# Shaping a nanobody against a cupin domain-containing protein

The target is a cupin domain-containing protein from Actinomycetes.

Target sequence: MQITRSSVATVKGPADWFTGDVYIDAVAAAPDPSRVSANLVHFMPGARTHWHRHPLSQTVFVTEGVGLCQRRGGPVEVIRPGDRVLFEAYEEHWHGAAPDRLMVHLAINEGDEHHAVVHWGEPVTDDEYRAEPAG

Starting nanobody, numbered sequentially along the chain: QVQLVESGGGLVQPGGSLRLSCAASGFTFGFYNMNWYRQVPGQGLEWVTSINVLGFTYYADSVKGRFTVSRDNPKSTVSLQMNSLKPEDTGVYYCMARNWLQLDDKHWGQGTQVTVSS

Here is the predicted structure of the unmutated complex.
């Protein structure tokens, strides 16, 4: 059993993956043979991922604020603390904070046997981002 | 320019100690789990130890209790304290960095020689 008691240094999400300001705290980062990772992702208001997909899947669990997510070809959905979202294998999607609220979620990711975790696509445009949510 | 530079290798007698260091540059160190591997003469590349971005440590059975890995994120370094060295520990020791959010993003150092002999 190992416990980290100190605050883990936060890393800034790179512009290649995010629009706006995003900050990431590690939660789980096991080496091979495990390929599971987990992080707390802190989206400042208006910040979001680029479009992306996962060879396996991604699960997010919202802990704070108000978020938005969308699969390619679907409506923008509002997500709130306590909500769980499964992004299915190869499902192109994005997620982020609402325009005027921050959002924090736990993300659980898995790498495949070739260590592919994520395929990043284009930024989410302002028009896509501001589309009227379904809920 | 991504670089990993190992140092601290050398010749030591059985039962001795060495401390290896790996200095990283050209990437955000907090994104990377750090690993030590060794190329043992006549054998393939062998995993030795890992320290993840949370500071959790993992060891091969052959080195547990003798080796201690640590990292210094402000200095972008990882260290390997090797105690009670055996002839079987002889090899070239490589530092490897792997992005914990993008597992196919990895970088290798050039290696440092450790020789344990009488």
């Amino acid at each position: 059993m190992q416990i980290t008691r100190s605050s883990v240094a936060t890393v800034k999400g790179p512009a290649d993956w995010f629009t706006g300001d995003v900050y990431i705290d590690a939660v789980a980062a096991a080496p091979d043979p495990s390929r599971v990772s987990a992080n707390l992702v802190h989206f400042m208001p208006g910040a979001r991922t680029h479009w992306h997909r996962h060879p396996l899947s991604q699960t997010v669990f919202v802990t704070e604020g108000v978020g938005l997510c969308q699969r390619r070809g679907g409506p923008v959905e509002v997500i709130r603390p306590g909500d769980r979202v499964l992004f299915e294998a190869y499902e192109e999607h994005w997620h982020g904070a609402a325009p005027d609220r921050l959002m924090v979620h736990l993300a659980i990711n898995e790498g495949d046997e070739h260590h592919a975790v994520v395929h990043w696509g284009e930024p989410v445009t302002d028009d896509e981002y501001r589309a009227e949510p379904a809920g | 320019q991504v670089q990993l530079v190992e140092s601290g290798g050398g010749l030591v007698q059985p039962g001795g100690s060495l401390r290896l260091s790996c200095a990283a540059s050209g990437f955000t160190f907090g994104f990377y789990n750090m690993n030590w591997y060794r190329q043992v003469p006549g054998q393939g590349l062998e995993w030795v130890t890992s320290i993840n971005v949370l500071g959790f440590t993992y060891y091969a059975d052959s080195v547990k209790g003798r080796f201690t890995v640590s990292r210094d994120n402000p200095k972008s370094t990882v260290s390997l304290q090797m105690n009670s060295l055996k002839p079987e520990d002889t090899g070239v020791y490589y530092c490897m960095a792997r992005n914990w959010l993008q597992l196919d993003d990895k970088h290798w150092g050039q290696g440092t020689q450790v020789t344990v002999s009488s």

Every structure and effect on binding described here is computed, not measured.

## The binder's three CDR loops

Problem: Binder L54, in CDR2, rests against target V8, A26 and V27. How does L54F compare in predicted affinity with the reference, the best design so far (here the starting nanobody)?

Solution: It falls far short. The variant cannot be placed reliably on the target, so its contacts are unknown. Perhaps the rigid ring is too bulky for a spot that suits leucine.

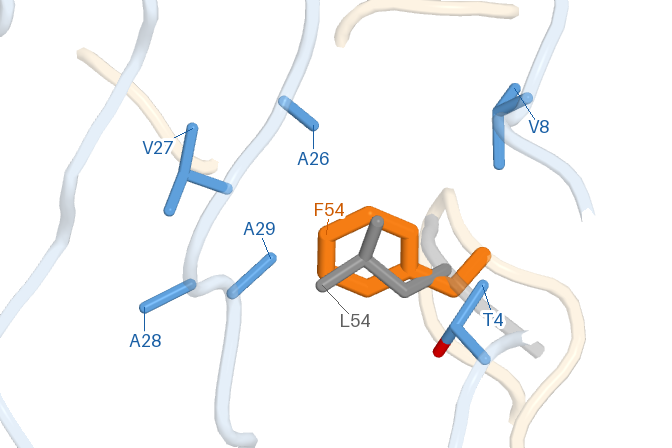
L54F beside target V8, A26 and V27, with the old side chain gray, the new one orange and target residues blue. Throughout, dashed lines are the polar contacts of just the one model drawn; the description keeps to bonds found in a majority of the models.

Problem: Binder Q102, in CDR3, only grazes target W17, V117 and V118. Does Q102I help predicted binding, hurt it or leave it unchanged?

Solution: It hurts. Isoleucine settles against target W17, so the contacts do not explain the loss. An added hydrophobic contact is not automatically a gain.

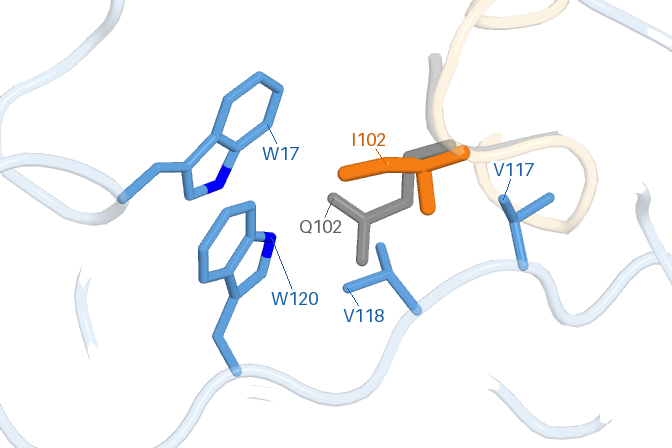
Q102I near target W17, V117, V118 and W120.

Problem: Binder N33, in CDR1, hydrogen-bonds to the backbone of target A29. True or false: N33D is predicted to outperform the reference?

Solution: False, it underperforms. The hydrogen bond disappears, and binder S50 leaves target P31, although binder F31 and L54 gain contacts. A likely reason is that asparagine can donate a hydrogen bond to a backbone carbonyl, whereas aspartate cannot.

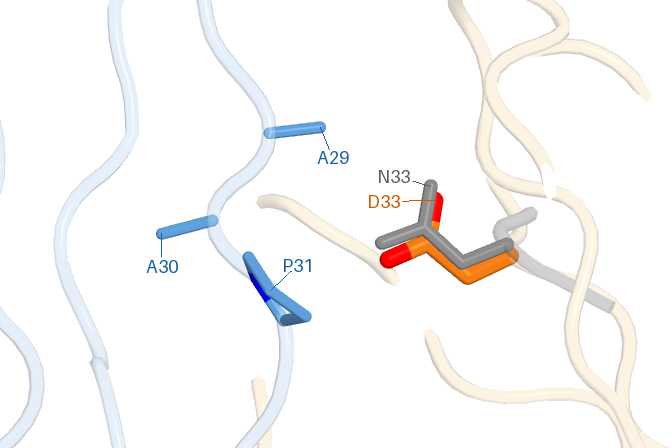
N33D with target A29, A30 and P31.

Problem: Binder F56, in CDR2, lies against target Q2, I3 and T4. If F56Q is made, does predicted binding suffer?

Solution: No, it improves, and this variant becomes the reference. Glutamine only brushes target Q2 and T4, while binder L54 now reaches T4. A flexible polar side chain may suit these polar neighbours better than a ring and leave the leucine room to settle.

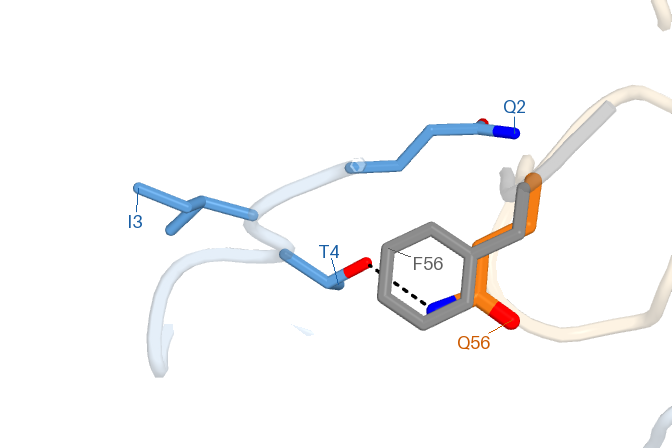
F56Q alongside target Q2, I3 and T4.

## Around target H115 and A26

Problem: Binder L103, in CDR3, contacts target R35, H115 and V117. Is the L103S variant expected to hold the target as well as the reference does?

Solution: No, it holds less well. Serine stays against target H115 and hydrogen-bonds to its backbone, but gives up R35 and V117. Binder N33 also loses its bond to target A29. The new polar contact apparently cannot replace leucine's broader packing.

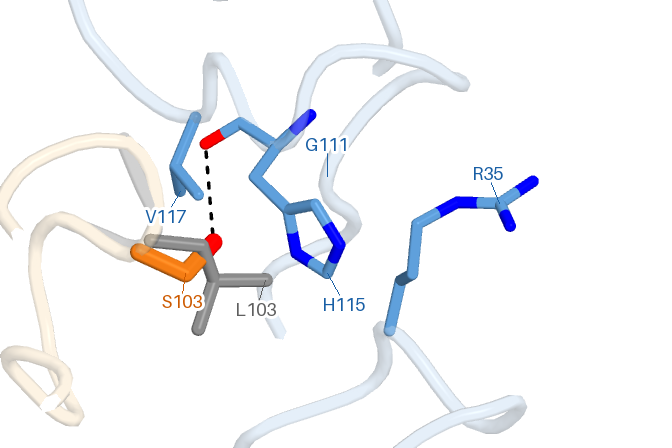
L103S among target R35, H115 and V117.

Problem: Binder V53, in CDR2, makes only glancing contact with target A26 and A29. Where does V53D stand against the reference in predicted affinity?

Solution: Far below it. Aspartate hardly reaches target A26, and CDR3 loses both the hydrogen bond from binder W100 to the target A28 backbone and the contact of binder L101 with target I24. A charge beside this nonpolar patch probably sheds water without finding a partner.

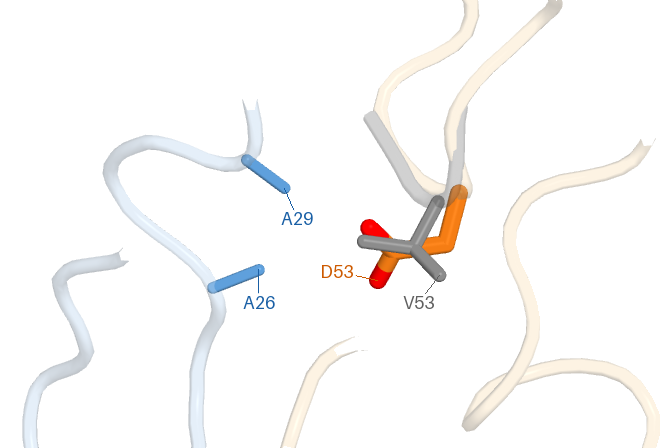
V53D near target A26 and A29.

Problem: Binder R98, in CDR3, forms a salt bridge with target D32 and leans on H115. Would you rate R98L helpful, harmful or neutral for modelled binding?

Solution: Very harmful. Leucine finds no lasting contact, and binder N33, S50 and L101 lose their links to target A29, P31 and I24, respectively. Arginine's reach and positive charge seem to steady the wider interface.

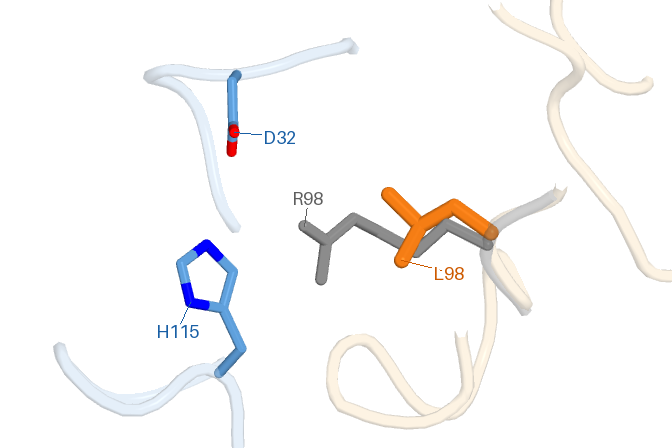
R98L with target D32 and H115.

Problem: Binder F31, in CDR1, touches target V11 and P14, while binder W100, in CDR3, covers target I24, A26, A29 and N39 and bonds to the A28 backbone. True or false: F31Y with W100F is predicted to beat the reference?

Solution: False, they roughly tie, and the reference stays. Binder Y31 keeps target V11 and trades P14 for a hydrogen bond to the K12 backbone. Binder F100 loses target I24 and the A28 bond but keeps the rest. A gain may offset a loss, or both substitutions may be nearly neutral.

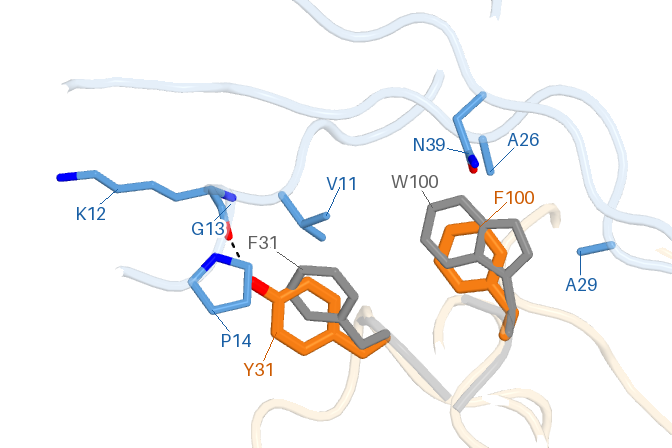
F31Y and W100F with target V11, K12, P14, A26, A29 and N39.

## CDR2 and its neighbours near the target's N-terminus

Problem: Binder L54 now nestles among target T4, V8, A26 and V27. Would L54P weaken predicted binding?

Solution: Yes, it would. Proline retains only target A26, which binder V53 now also contacts. Its short ring probably cannot span the patch as leucine does, and it may constrain the loop.

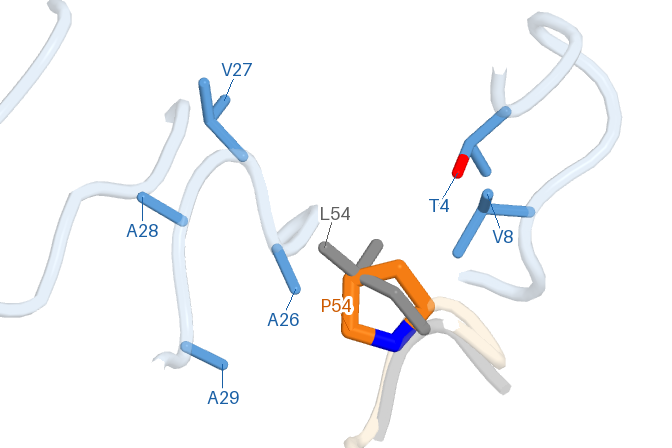
L54P among target T4, V8, A26 and V27.

Problem: Binder T57, in CDR2, hydrogen-bonds through its backbone to target Q2, and binder N99, in CDR3, skims target W17. With T57Q and N99M, is the modelled grip as good as before?

Solution: No, it is weaker. The backbone bond survives and methionine presses against target W17, but binder R98 loses contact with target H115. That shift in CDR3 might be the cost, though neither substitution can be singled out.

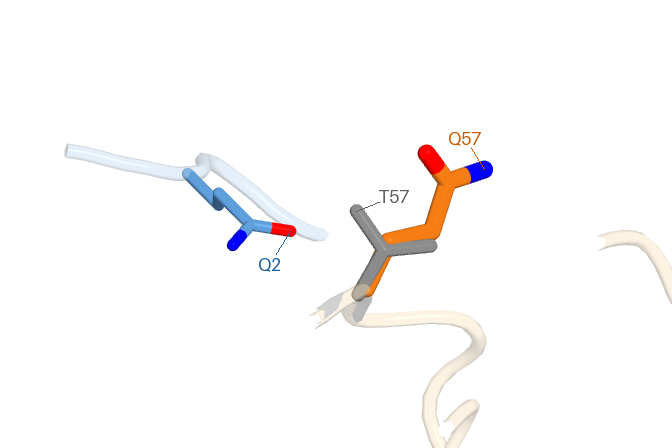
T57Q next to target Q2.

Problem: In CDR2, binder L54 contacts target T4, V8, A26 and V27, and binder Y58 rests on target P31. How does L54G with Y58F compare with the reference in predicted affinity?

Solution: It falls short. Phenylalanine keeps target P31 and adds A30, but glycine retains only a faint contact with V8. Emptying the leucine's site is the likelier cause, although the lost tyrosine hydroxyl could also matter.

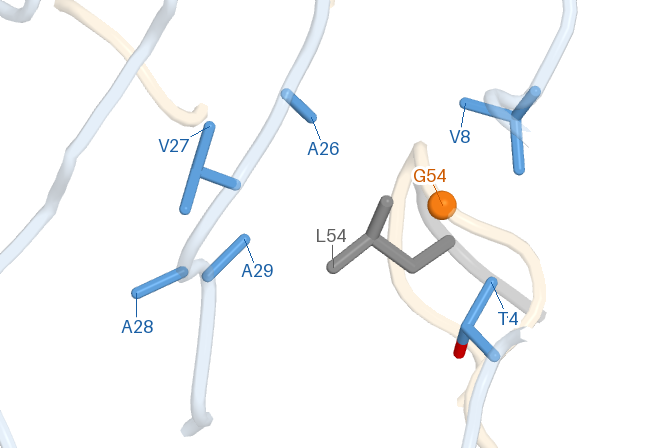
L54G with target T4, V8, A26 and V27.

Problem: Binder L54 occupies that same patch, and binder L101, in CDR3, lies against target W17 and I24. Does L54F with L101T help, hurt or make no difference to computed binding?

Solution: It hurts greatly. Phenylalanine keeps leucine's partners and adds target A28, but threonine makes only marginal contacts, and binder W100 loses its bond to A28. L54F alone already fares badly in the starting design, so the lost packing at binder position 101 is only a possible contributor.

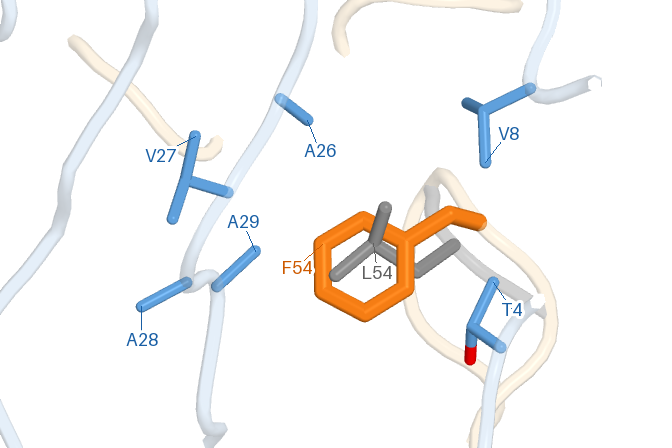
L54F against target T4, V8, A26, V27 and A28.

Problem: The backbone of binder T57 bonds to target Q2, while binder R98 engages target D32 and H115. True or false: T57N with R98N is expected to outperform the reference?

Solution: False, it does far worse. The bond to target Q2 persists, but binder N98 has no stable partner, and binder N33, S50 and L101 lose the same contacts as with R98L. Similar damage from a polar and a nonpolar replacement points to the missing arginine.

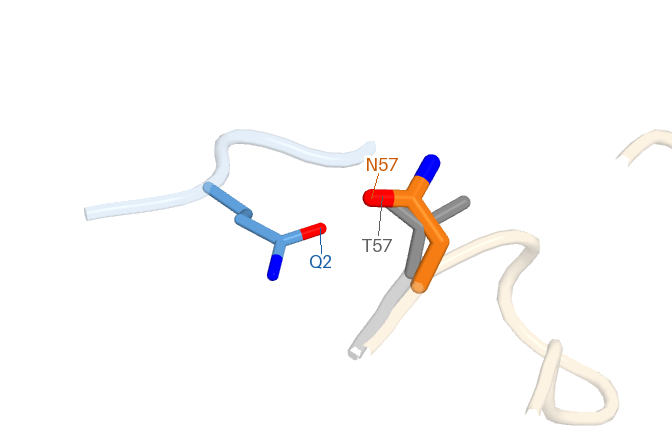
T57N beside target Q2.

## The target surface around V11, W17 and I24

Problem: Binder L101 sits against target W17 and I24. If L101I is made, does predicted binding suffer?

Solution: No, it improves, and L101I joins F56Q in the reference. Isoleucine keeps both partners, while binder W100 gains target V11 and loses its bond to the A28 backbone. Branching closer to the backbone may fit this hydrophobic surface better, though the contacts alone do not establish why.

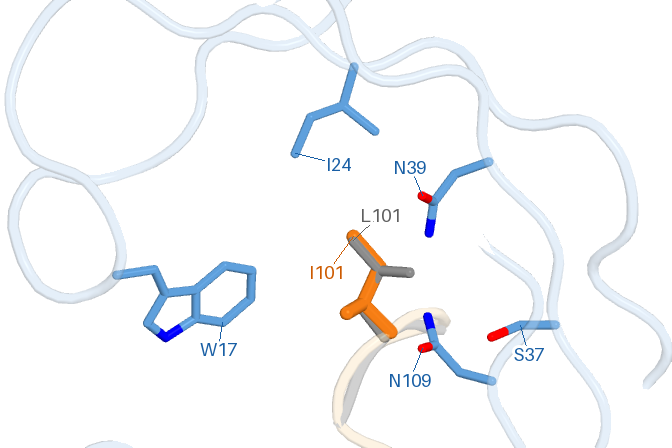
L101I with target W17, I24 and N39.

Problem: Binder G30, in CDR1, scarcely meets target V11, and binder L54 spans target T4, V8, A26 and V27. Is a variant with G30L and L54V predicted to hold on as well as the reference?

Solution: No, it holds less well. Binder L30 now contacts target V11, and binder Y58 gains target A30, but valine reaches only T4 and V8. Losing target A26 and V27 plausibly outweighs the gains, in line with the other short replacements for L54. The effect of G30L alone is unknown.

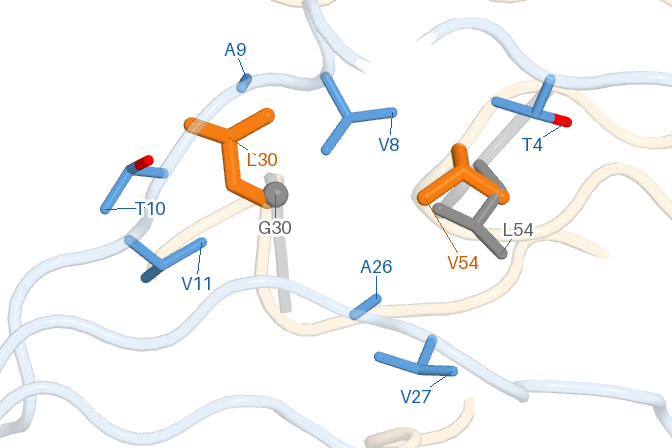
G30L and L54V with target T4, V8, V11, A26 and V27.

Problem: In the current reference, binder F31 contacts target V11, K12, P14 and W17. How does F31D measure up in predicted affinity?

Solution: It falls short of the reference. Aspartate merely grazes target V11, and binder W100 exchanges target V11 and I24 for S37 and A38. Despite the nearby lysine, this largely nonpolar surface seems to prefer a broad ring to a small acid.

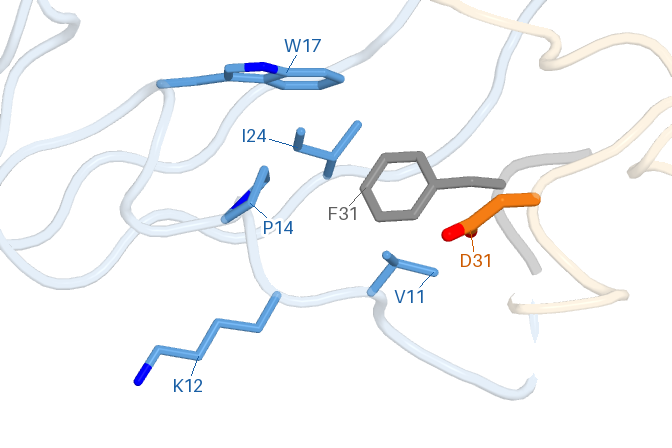
F31D near target V11, K12, P14 and W17.

## Around target P31 and N39

Problem: The ring of binder Y58 rests on target P31. Is Y58Q helpful, harmful or neutral for predicted binding?

Solution: Harmful. Glutamine still touches target P31, so no lost partner explains the result. Aromatic faces often stack well against proline, and a flexible amide may be a poorer match.

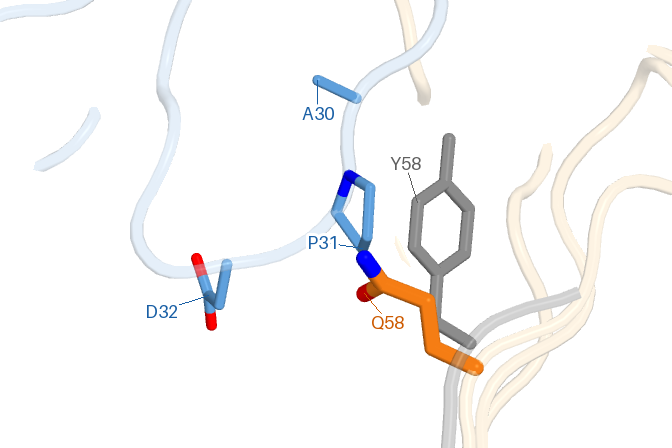
Y58Q beside target A30, P31 and D32.

Problem: Binder S50, in CDR2, touches target P31, while binder W100 contacts target V11, I24, D25, A26, A29 and N39. True or false: S50T with W100Y is predicted to outperform the reference?

Solution: True, and both substitutions are kept. Threonine stays on target P31. Tyrosine contacts target A26, A29, S37 and N39 and hydrogen-bonds to N39. Elsewhere, binder Q56 trades a hydrogen bond to target T4 for packing against Q2, and binder D104 loses its packing against target H115. The tyrosine's bond, threonine's extra methyl group or both may account for the gain.

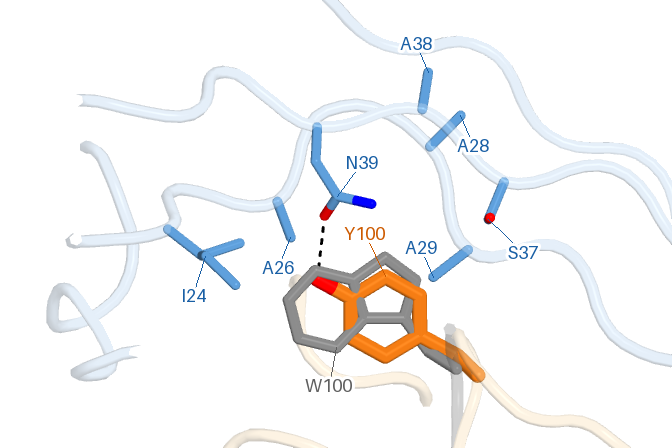
W100Y among target A26, A29, S37 and N39.

## The interface as a whole

The best design carries S50T, F56Q, W100Y and L101I. It is predicted to bind far better than the starting nanobody, and its interface is modelled with confidence.

Final sequence: QVQLVESGGGLVQPGGSLRLSCAASGFTFGFYNMNWYRQVPGQGLEWVTTINVLGQTYYADSVKGRFTVSRDNPKSTVSLQMNSLKPEDTGVYYCMARNYIQLDDKHWGQGTQVTVSS

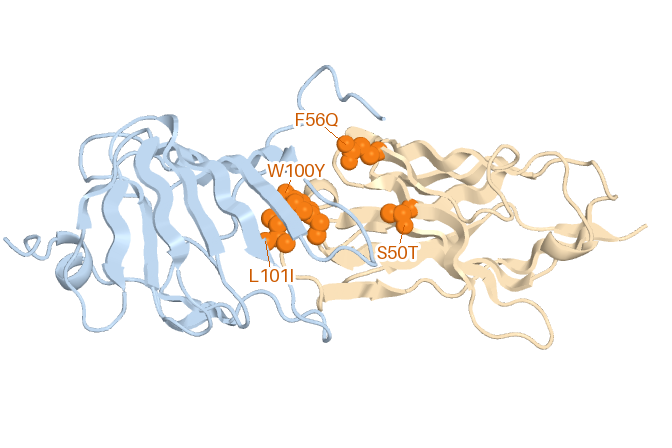
The final complex, with the target pale blue, the binder pale orange and side chains that differ from the start as orange spheres.

The predictions favor hydrophobic side chains matched closely to their sites. Binder position 54 does best with leucine against target V8 and A26, and position 101 with isoleucine against target W17 and I24. Leucine at 103 covers target R35, H115 and V117. Aromatic rings are favored at binder 31, over target V11 and P14, and at 58, on target P31. Only aromatic residues are sampled at binder 100, where tyrosine, paired with T50, does best.

Among the binder's polar residues, the predictions favor glutamine at 56, asparagine at 33 and especially arginine at 98, although the final model shows that arginine against target H115 without the D32 salt bridge. Hydrogen bonds worth preserving run from binder N33 and N52 to the target A29 backbone, from the binder T57 backbone to target Q2, and between the backbones of binder D104 and target H115.

On the binder, the predictions argue against aspartate at 31, 33 or 53, a larger or smaller residue at 54, isoleucine at 102, and giving up broad packing at 103 for a hydrogen bond.